The target was the MmcQ family protein from Peptoniphilus.

Target sequence: MLYNSIFKDNIFNQSMALKYGFKKENNHYLLQKEIGIGGFLAKFEIWDKQFKVTILEKPDMIKYLPFEIYNASGEFVSKIRFEVDLLIDEIVDLCFDSISVRKELLRYVMAEFGTVPEKPWDNYDSYCTLKTNLSKKWYGVFMIIPGSYLGIKKNENVDVLNIKLEPDEVKKLIDNKQYFPAYHMNKKHWITILLNRNTDLNIIKELISKSFYLVEN

Starting binder sequence: MKKVKIDLSDFSNVSPRERDLIMLIAAWLVSNPGKSIDDLDKEAKDLFDPDDIEQYKKIRKELFKKQ

Here is the predicted structure of the unmutated complex.
Amino acid sequence: MLYNSIFKDNIFNQSMALKYGFKKENNHYLLQKEIGIGGFLAKFEIWDKQFKVTILEKPDMIKYLPFEIYNASGEFVSKIRFEVDLLIDEIVDLCFDSISVRKELLRYVMAEFGTVPEKPWDNYDSYCTLKTNLSKKWYGVFMIIPGSYLGIKKNENVDVLNIKLEPDEVKKLIDNKQYFPAYHMNKKHWITILLNRNTDLNIIKELISKSFYLVEN
Amino acid sequence: MKKVKIDLSDFSNVSPRERDLIMLIAAWLVSNPGKSIDDLDKEAKDLFDPDDIEQYKKIRKELFKKQ
């Protein structure tokens, strides 16, 4: 059964998946987990924005077909679906980086400033730009980049926001943990913000608002 | 908003960092319809990292015609 909707709000983190217990085979990431009701095994397979779950019945390892039927009902298949959903939630929490923070920030700037986010290419969804209303200048640039470019020991992609601030505020904010020297943007005037589940949305909303007013005026 | 055409077929020969700079240049042109790469030349030093200006000039010459 495919759970590809996970990739709408999440980027797969290969390093964390290996640490969680996934095995890499031919660009596929494989994990097997026992299900709480005995005699079943959940096989998880992640590759190329695909998330596949197969339920195998022990000992013959035969595919449990009722799981593959979207609207199949019954106490037994429902228990399996519940256990699988809990495992998927755990895998997403520990093995994926969320872009839900970006989406919350996009909702904020649309509501607060009337900003219409721009995506330059249909096939490169990772880039999103925010432009002021009057001066028509960038005040925010979202990117997905390798974590290693920020000096992070991740080998996976991370979501970041570039914003413009006063030079003194840029210097004060840099901690090389969440606030980094700007990536490609002018380091005097711009800062790169790592967006993850530890991000305080209220702080970033305040900073992105400062960027809007600095650039608009 | 009208998109600016960029030839992406040669990106396999560039580093991911250089590709990101190319993508930022393309994004700026999309954000500024009716402007050209020559208009970006006037702003590039203030917009982009000074350390990337030589790479900007190379990209400008190789992938964009001077207007």
């Amino acid at each position: 059964m495919l759970y590809n909707s996970i990739f709408k709000d999440n980027i797969f983190n290969q390093s964390m998946a290996l640490k969680y217990g996934f095995k890499k085979e031919n660009n596929h990431y494989l994990l097997q987990k026992e299900i709480g009701i005995g005699g079943f095994l959940a096989k998880f397979e992640i590759w190329d924005k695909q998330f596949k779950v197969t339920i195998l019945e022990k000992p013959d390892m035969i595919k449990y077909l009722p799981f593959e039927i979207y609207n199949a009902s019954g106490e037994f298949v429902s228990k399996i679906r519940f256990e699988v959903d809990l495992l998927i939630d755990e895998i997403v929490d520990l093995c994926f980086d969320s872009i839900s923070v970006r989406k919350e920030l996009l909702r904020y700037v649309m509501a607060e400033f009337g900003t219409v986010p721009e995506k330059p290419w249909d096939n490169y969804d990772s880039y999103c730009t925010l432009k002021t209303n009057l001066s028509k200048k960038w005040y925010g640039v979202f990117m997905i980049i390798p974590g290693s470019y920020l000096g992070i020991k991740k080998n996976e992609n991370v979501d970041v926001l570039n914003i413009k601030l006063e030079p003194d505020e840029v210097k004060k904010l840099i901690d090389n943990k969440q606030y980094f020297p700007a990536y490609h943007m002018n380091k005097k005037h711009w800062i790169t913000i790592l967006l993850n589940r530890n991000t305080d949305l209220n702080i970033i909303k305040e900073l992105i608002s400062k960027s809007f007013y600095l650039v608009e005026n | 908003m009208k998109k600016v055409k960029i030839d992406l077929s040669d990106f396999s020969n560039v580093s991911p960092r250089e590709r990101d700079l190319i993508m930022l240049i393309a994004a700026w042109l999309v954000s500024n319809p009716g402007k050209s790469i020559d208009d970006l030349d006037k702003e590039a030093k203030d917009l982009f990292d000074p350390d990337d200006i030589e790479q900007y000039k190379k990209i400008r010459k190789e992938l964009f015609k001077k207007q």

Every structure and every effect on binding described here was predicted by computation, not measured.

The first round made the replacement M23A in helix 1 of the binder, where methionine lay against target W121, Y124 and Y127. Predicted affinity was higher than for the starting design, and the variant became the incumbent, the design on which further replacements were made. Alanine kept the contacts with W121 and Y127, while binder L8 reached target W121 and binder I6 exchanged packing for a backbone hydrogen bond to that residue. A smaller side chain probably let the helix settle against this aromatic surface.

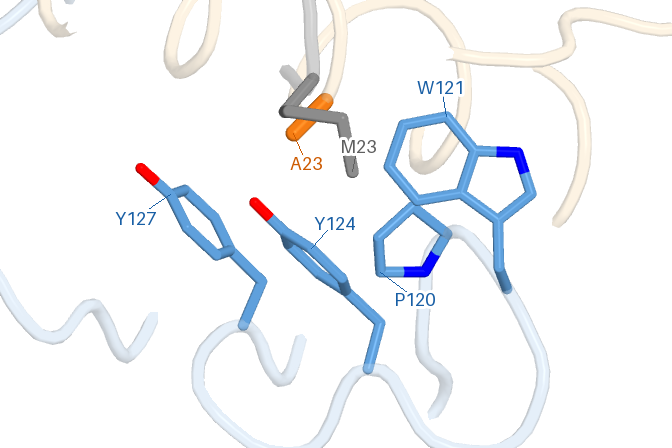
M23A beside target P120, W121, Y124 and Y127, with the old side chain in gray, the new one in orange and target residues in blue. Dashes in these pictures mark polar contacts in a single prediction; the text counts only contacts that most of the models share.

The second round combined R17K, L21M, I22V and A23S in helix 1. R17 had rested on target Y183 and H184, and A23 on W121 and Y127, whereas L21 only grazed H184 and I22 only grazed W121. The calculation favored the combination, which was carried forward as the new incumbent. K17 lay against target Y149 and Y183 and kept the backbone hydrogen bond to H184, M21 made fuller contact with H184, and V22 and S23 retained their predecessors' partners. Better packing around these target rings may explain the gain, although no replacement could be credited alone.

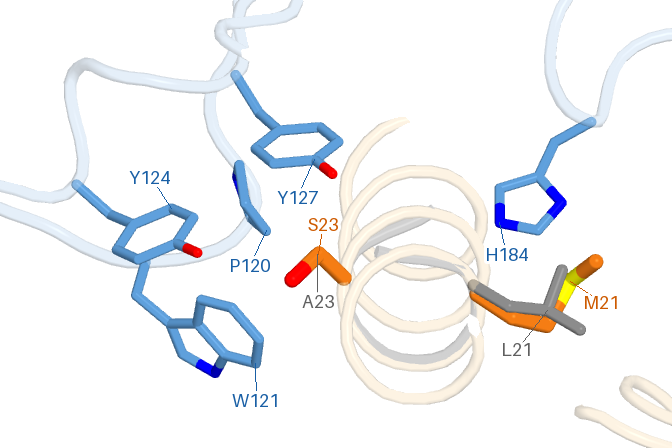
A23S and L21M with target P120, W121, Y124, Y127 and H184.

In the third round, I6V shortened a residue of the binder's N-terminal loop that met target W121 through both packing and a backbone hydrogen bond. The variant ranked lower than the incumbent and was set aside. Valine still touched W121, but the hydrogen bond disappeared, as did the contact of binder L8 with target Y124. The extra carbon of isoleucine may have helped to position the loop.

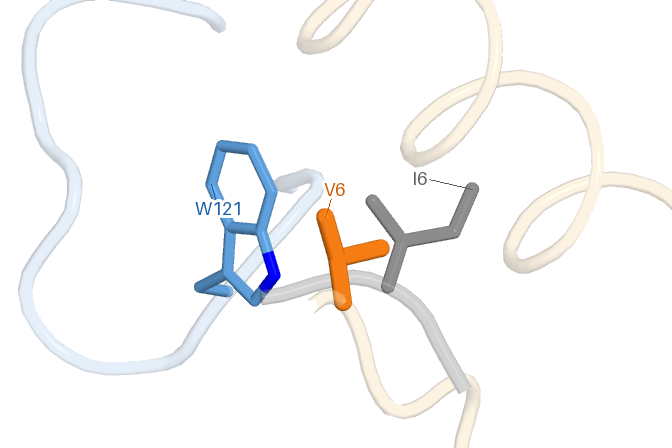
I6V next to target W121.

The fourth round introduced L8R, P16I, K17A and D52A. Binder L8 had covered target W121 and Y124, P16 had brushed Y149, K17 had leaned on Y149 and Y183, and D52 in helix 3 had hydrogen-bonded to H184. Predicted affinity was far lower, and the incumbent stayed. R8 found no stable partner, I16 and A52 made only marginal contact, and A17 kept just its backbone bond to target H184. Losing several side-chain contacts at once probably outweighed the new ones formed by binder K3 and V4.

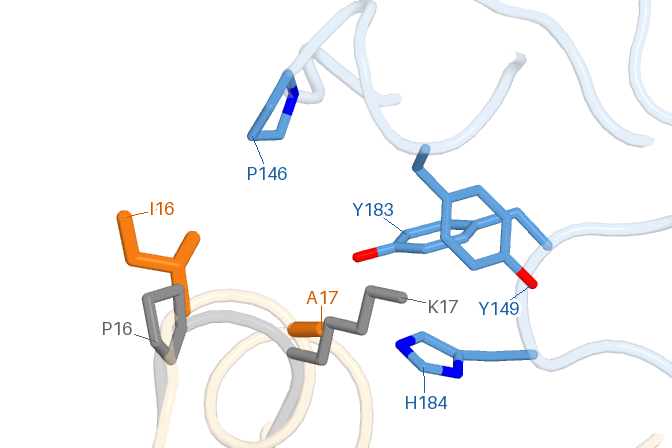
K17A and P16I with target P146, Y149, Y183 and H184.

D51E, in the fifth round, lengthened a helix 3 side chain that had no persistent contact with the target. It was predicted to be neutral and was not adopted. Glutamate only just reached target K187, so the preserved negative charge apparently remained too peripheral to matter.

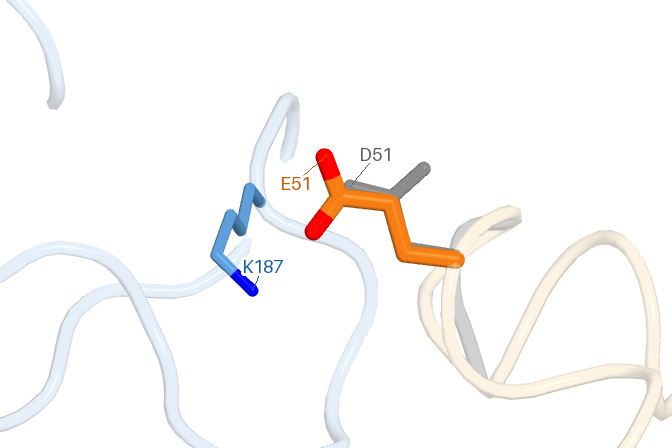
D51E near target K187.

The sixth round tested D49A in the loop between binder helices 2 and 3. The aspartate had formed a salt bridge with target K187, hydrogen-bonded to its backbone, packed against N186 and K187, and shared a main-chain hydrogen bond with H184. The calculation disfavored the replacement. Alanine preserved the main-chain bond and some contact with K187, but it could supply neither the salt bridge nor the side-chain hydrogen bond, which was the likely cost.

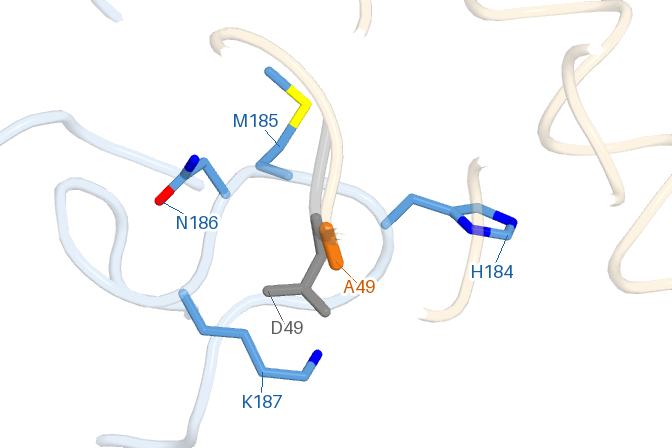
D49A with target H184, M185, N186 and K187.

The seventh round brought together D20E, A26T and V30A in helix 1 and D46Y in helix 2. D20 had hydrogen-bonded to target Y127 and Y183, A26 had touched W121, V30 had covered E118 and P120, and the D46 backbone had bonded to N186. This design ranked far below the incumbent. E20 lost the hydrogen bond to target Y183 and A30 scarcely reached P120, while T26 and Y46 kept the earlier contacts. Glutamate may have been too long to bridge the two tyrosine hydroxyls, although its effect was not isolated.

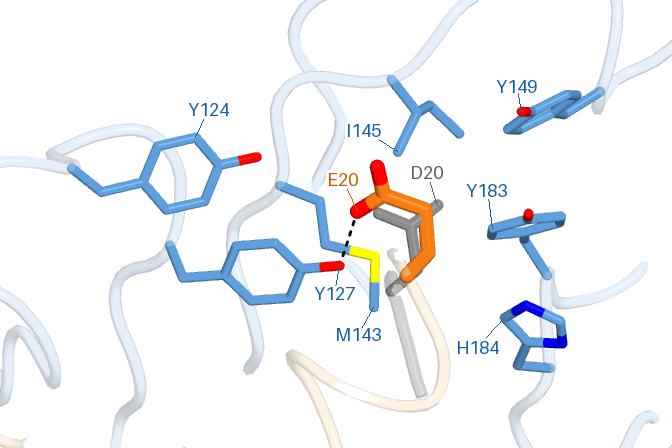
D20E among target Y124, Y127, M143, I145, Y149, Y183 and H184.

L8I, E43Y, F48Y and P50H made up the eighth round. Binder L8 had contacted target W121 and Y124, E43 in helix 2 had formed a salt bridge with K137, loop residue F48 had rested on M185, and P50 had skimmed N186. The set was predicted to be strongly deleterious. The variant could not be placed reliably on the target, so its contacts offered no explanation, though removing the charge at position 43 could have contributed.

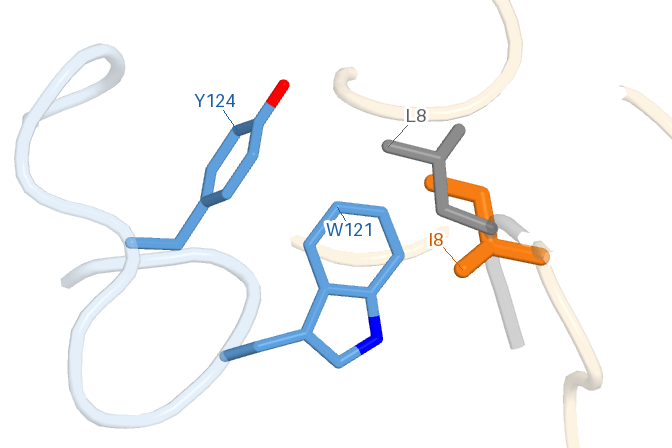
L8I with target W121 and Y124, the variant overlaid on the earlier design's pose.

The ninth round made N32D in the loop after helix 1, where asparagine lightly touched target K136. Predicted affinity fell far below that of the incumbent. Aspartate touched K136 just as lightly and formed no salt bridge. Elsewhere, binder I6, L8 and V30 lost interactions, and binder L47 gained contact with target W190. This suggested a shift in the pose, but the local contacts did not explain so large an effect.

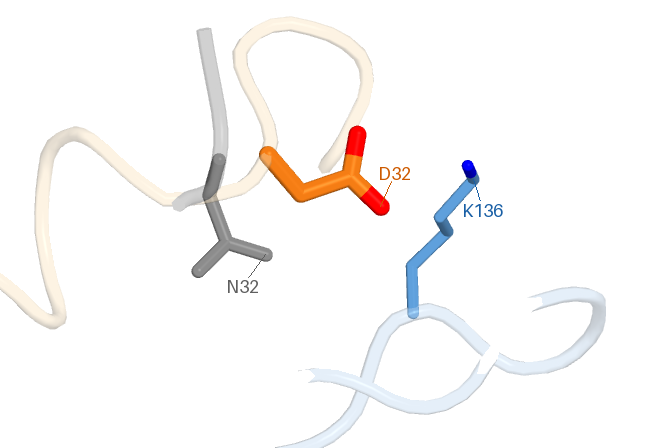
N32D beside target K136.

In the tenth round, Q55N shortened a helix 3 amide that lay at the edge of target H184. The variant ranked lower. Asparagine made the same marginal contact, leaving the decline without an evident structural cause.

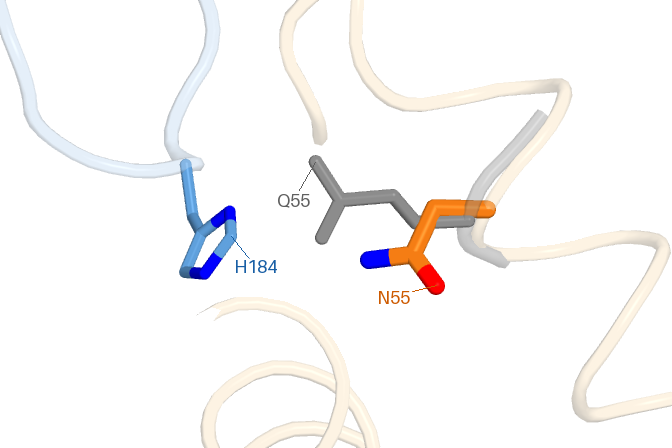
Q55N near target H184.

The eleventh round comprised I6T, L24Y, E43I and L47F. Binder L24 had been nested among target Y127, W138, M143 and H184, and L47 had lain against W138 and M185 with a main-chain bond to N186. I6 and E43 had engaged target W121 and K137, respectively. The calculation strongly disfavored the variant and gave no dependable binding geometry. Aromatic rings may have crowded the sites that the leucines filled, but the other replacements could also have been responsible.

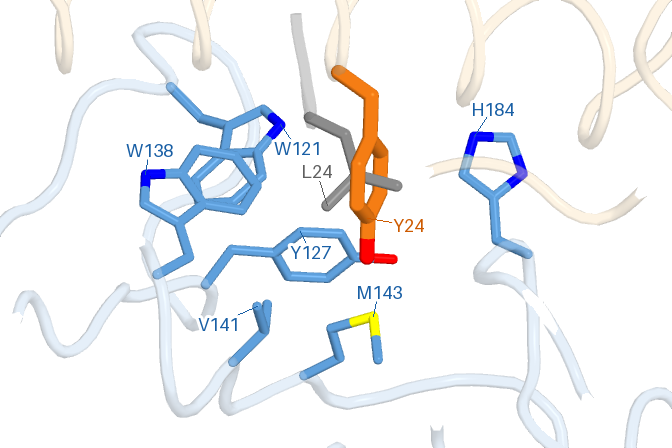
L24Y among target W121, Y127, W138, V141, M143 and H184.

The twelfth round combined A26I, D46R, L47F and Q55E. A26 had sat against target W121, D46 and L47 had bonded to N186 through their backbones, L47 had also contacted W138 and M185, and Q55 had grazed H184. Predicted affinity was again far lower, and the placement of the binder was uncertain. The recurrence of L47F cast suspicion on extra bulk at that position without establishing it as the cause.

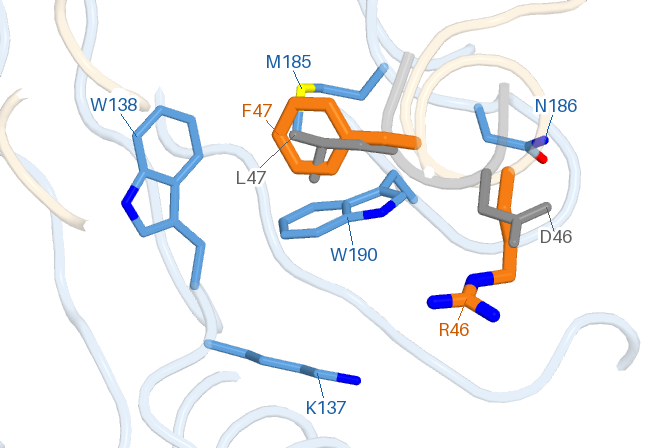
L47F and D46R with target K137, W138, M185, N186 and W190.

S23M, D49S, Q55M and K66N followed in the thirteenth round. S23 had touched target W121 and Y127, D49 had paired with K187, Q55 had bordered H184, and K66 had no lasting partner. The design ranked far lower. M23 regained target Y124 and M55 packed against H184, but S49 retained only the main-chain bond to H184, and binder I6 lost its bond to target W121. In light of the first and sixth rounds, both the bulk at position 23 and the missing carboxylate at position 49 probably contributed.

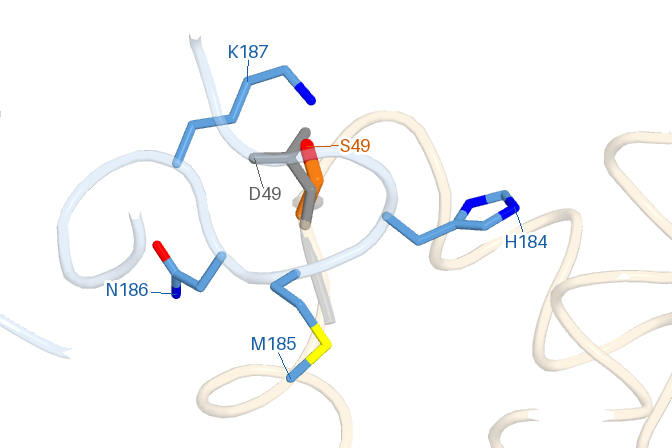
D49S with target H184, M185, N186 and K187.

The fourteenth round introduced L8K, D20E, M21R and K45R. L8 had lain on target W121 and Y124, D20 had bridged Y127 and Y183, M21 had pressed against H184, and K45 in helix 2 had brushed N186. Together they were predicted to be highly deleterious. E20 now hydrogen-bonded to target Y183 and H184, R21 scarcely met H184, and K8 kept only W121. Binder K17 also left target Y149 and Y183. New hydrogen bonds appeared elsewhere, but they seemingly could not offset the disturbed packing.

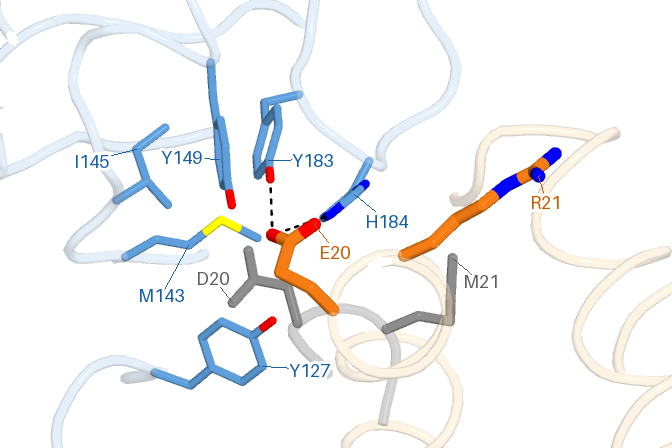
D20E and M21R with target Y127, M143, I145, Y149, Y183 and H184.

In the fifteenth round, K5G removed a side chain of the N-terminal loop that had no regular contact with the target. Predicted affinity was essentially unchanged, and the incumbent was retained. Glycine likewise made no stable contact, consistent with a position outside the interface.

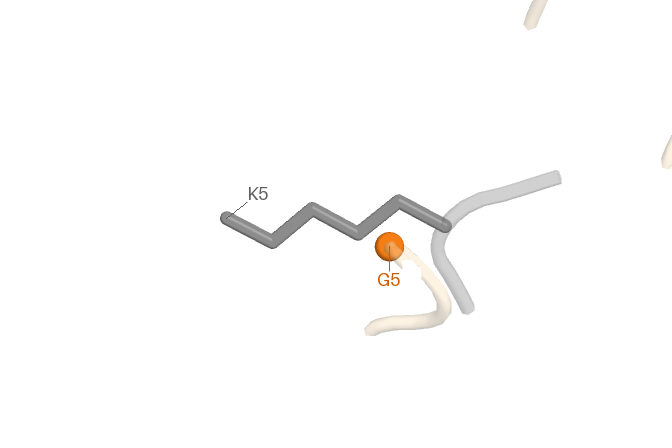
K5G, with no target residue close enough to be drawn.

The sixteenth round tested L8I, V22S, K35A and F48L. L8 had contacted target W121 and Y124, V22 had grazed W121, K35 had sat near the like charge of K137, and F48 had rested on M185. The combination was strongly disfavored by the calculation. I8, S22 and A35 held no steady contacts, L48 exchanged packing for a backbone bond to target N186, and binder D20 and S23 ceased to pack against target Y127. Any relief of charge repulsion was apparently outweighed by the lost packing.

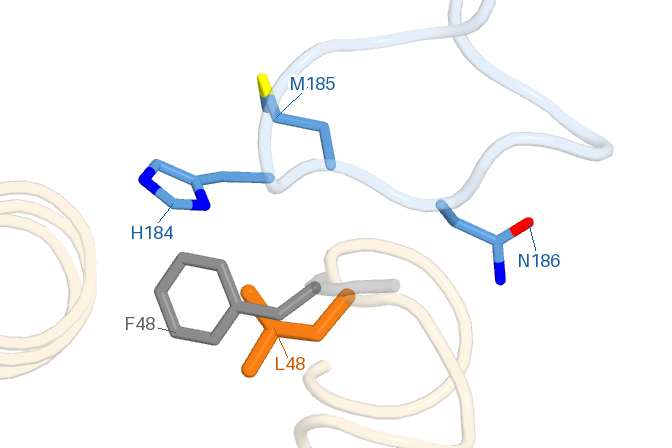
F48L with target H184, M185 and N186.

The seventeenth round made D49W, placing a large aromatic side chain where the binder's carboxylate had engaged target K187. The variant ranked far below the incumbent. Tryptophan spread over target N186, K187 and K188, but the salt bridge and hydrogen bonds were gone, including the main-chain bond to H184. Added surface contact seemed a poor substitute for these polar interactions.

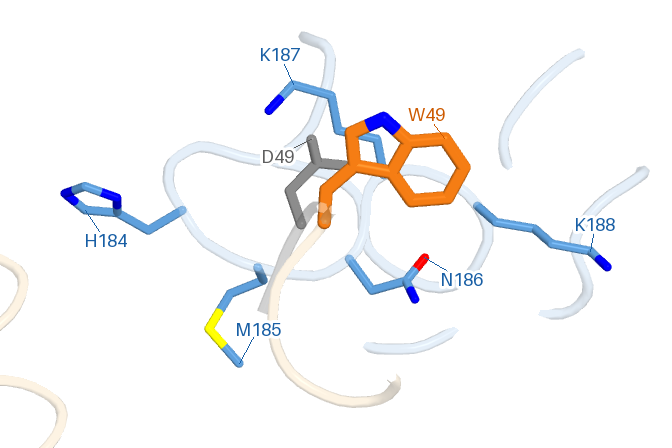
D49W with target H184, M185, N186, K187 and K188.

The best design overall was the incumbent established in the second round. It differed from the start by R17K, L21M, I22V and M23S, its predicted affinity was far higher, and its interface was modelled with confidence.

Final binder sequence: MKKVKIDLSDFSNVSPKERDMVSLIAAWLVSNPGKSIDDLDKEAKDLFDPDDIEQYKKIRKELFKKQ

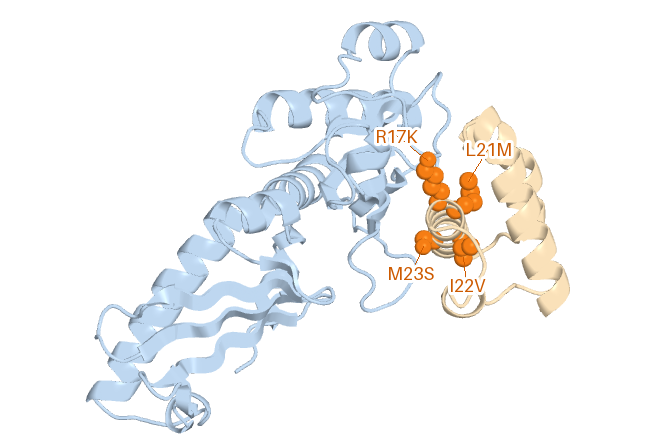
The final complex, with the target in pale blue, the binder in pale orange and side chains that differ from the start as orange spheres.

Taken together, the predictions favored a binder whose first helix fitted closely against the target's aromatic residues. This meant a small side chain at binder position 23, facing target W121 and Y127, and, on the evidence of combined replacements only, lysine at 17, methionine at 21, leucine at 24 and an aspartate at 20 bridging target Y127 and Y183. Binder A27, W28 and S31 met target W138 but were never varied. On one flank, the hydrophobic binder residues I6 and L8 covered target W121, with L8 also reaching Y124. On the other, binder L47 and F48 lay on target M185, and D49 supplied the carboxylate for target K187.

The calculation disfavored methionine at binder position 23, loss of the aspartate at 49, and even the conservative replacements I6V, N32D and Q55N. Glutamate at 20, aromatic rings at 24 or 47, and charged or β-branched residues at 8 appeared only in strongly disfavored combinations, so the predictions argued against them with less certainty.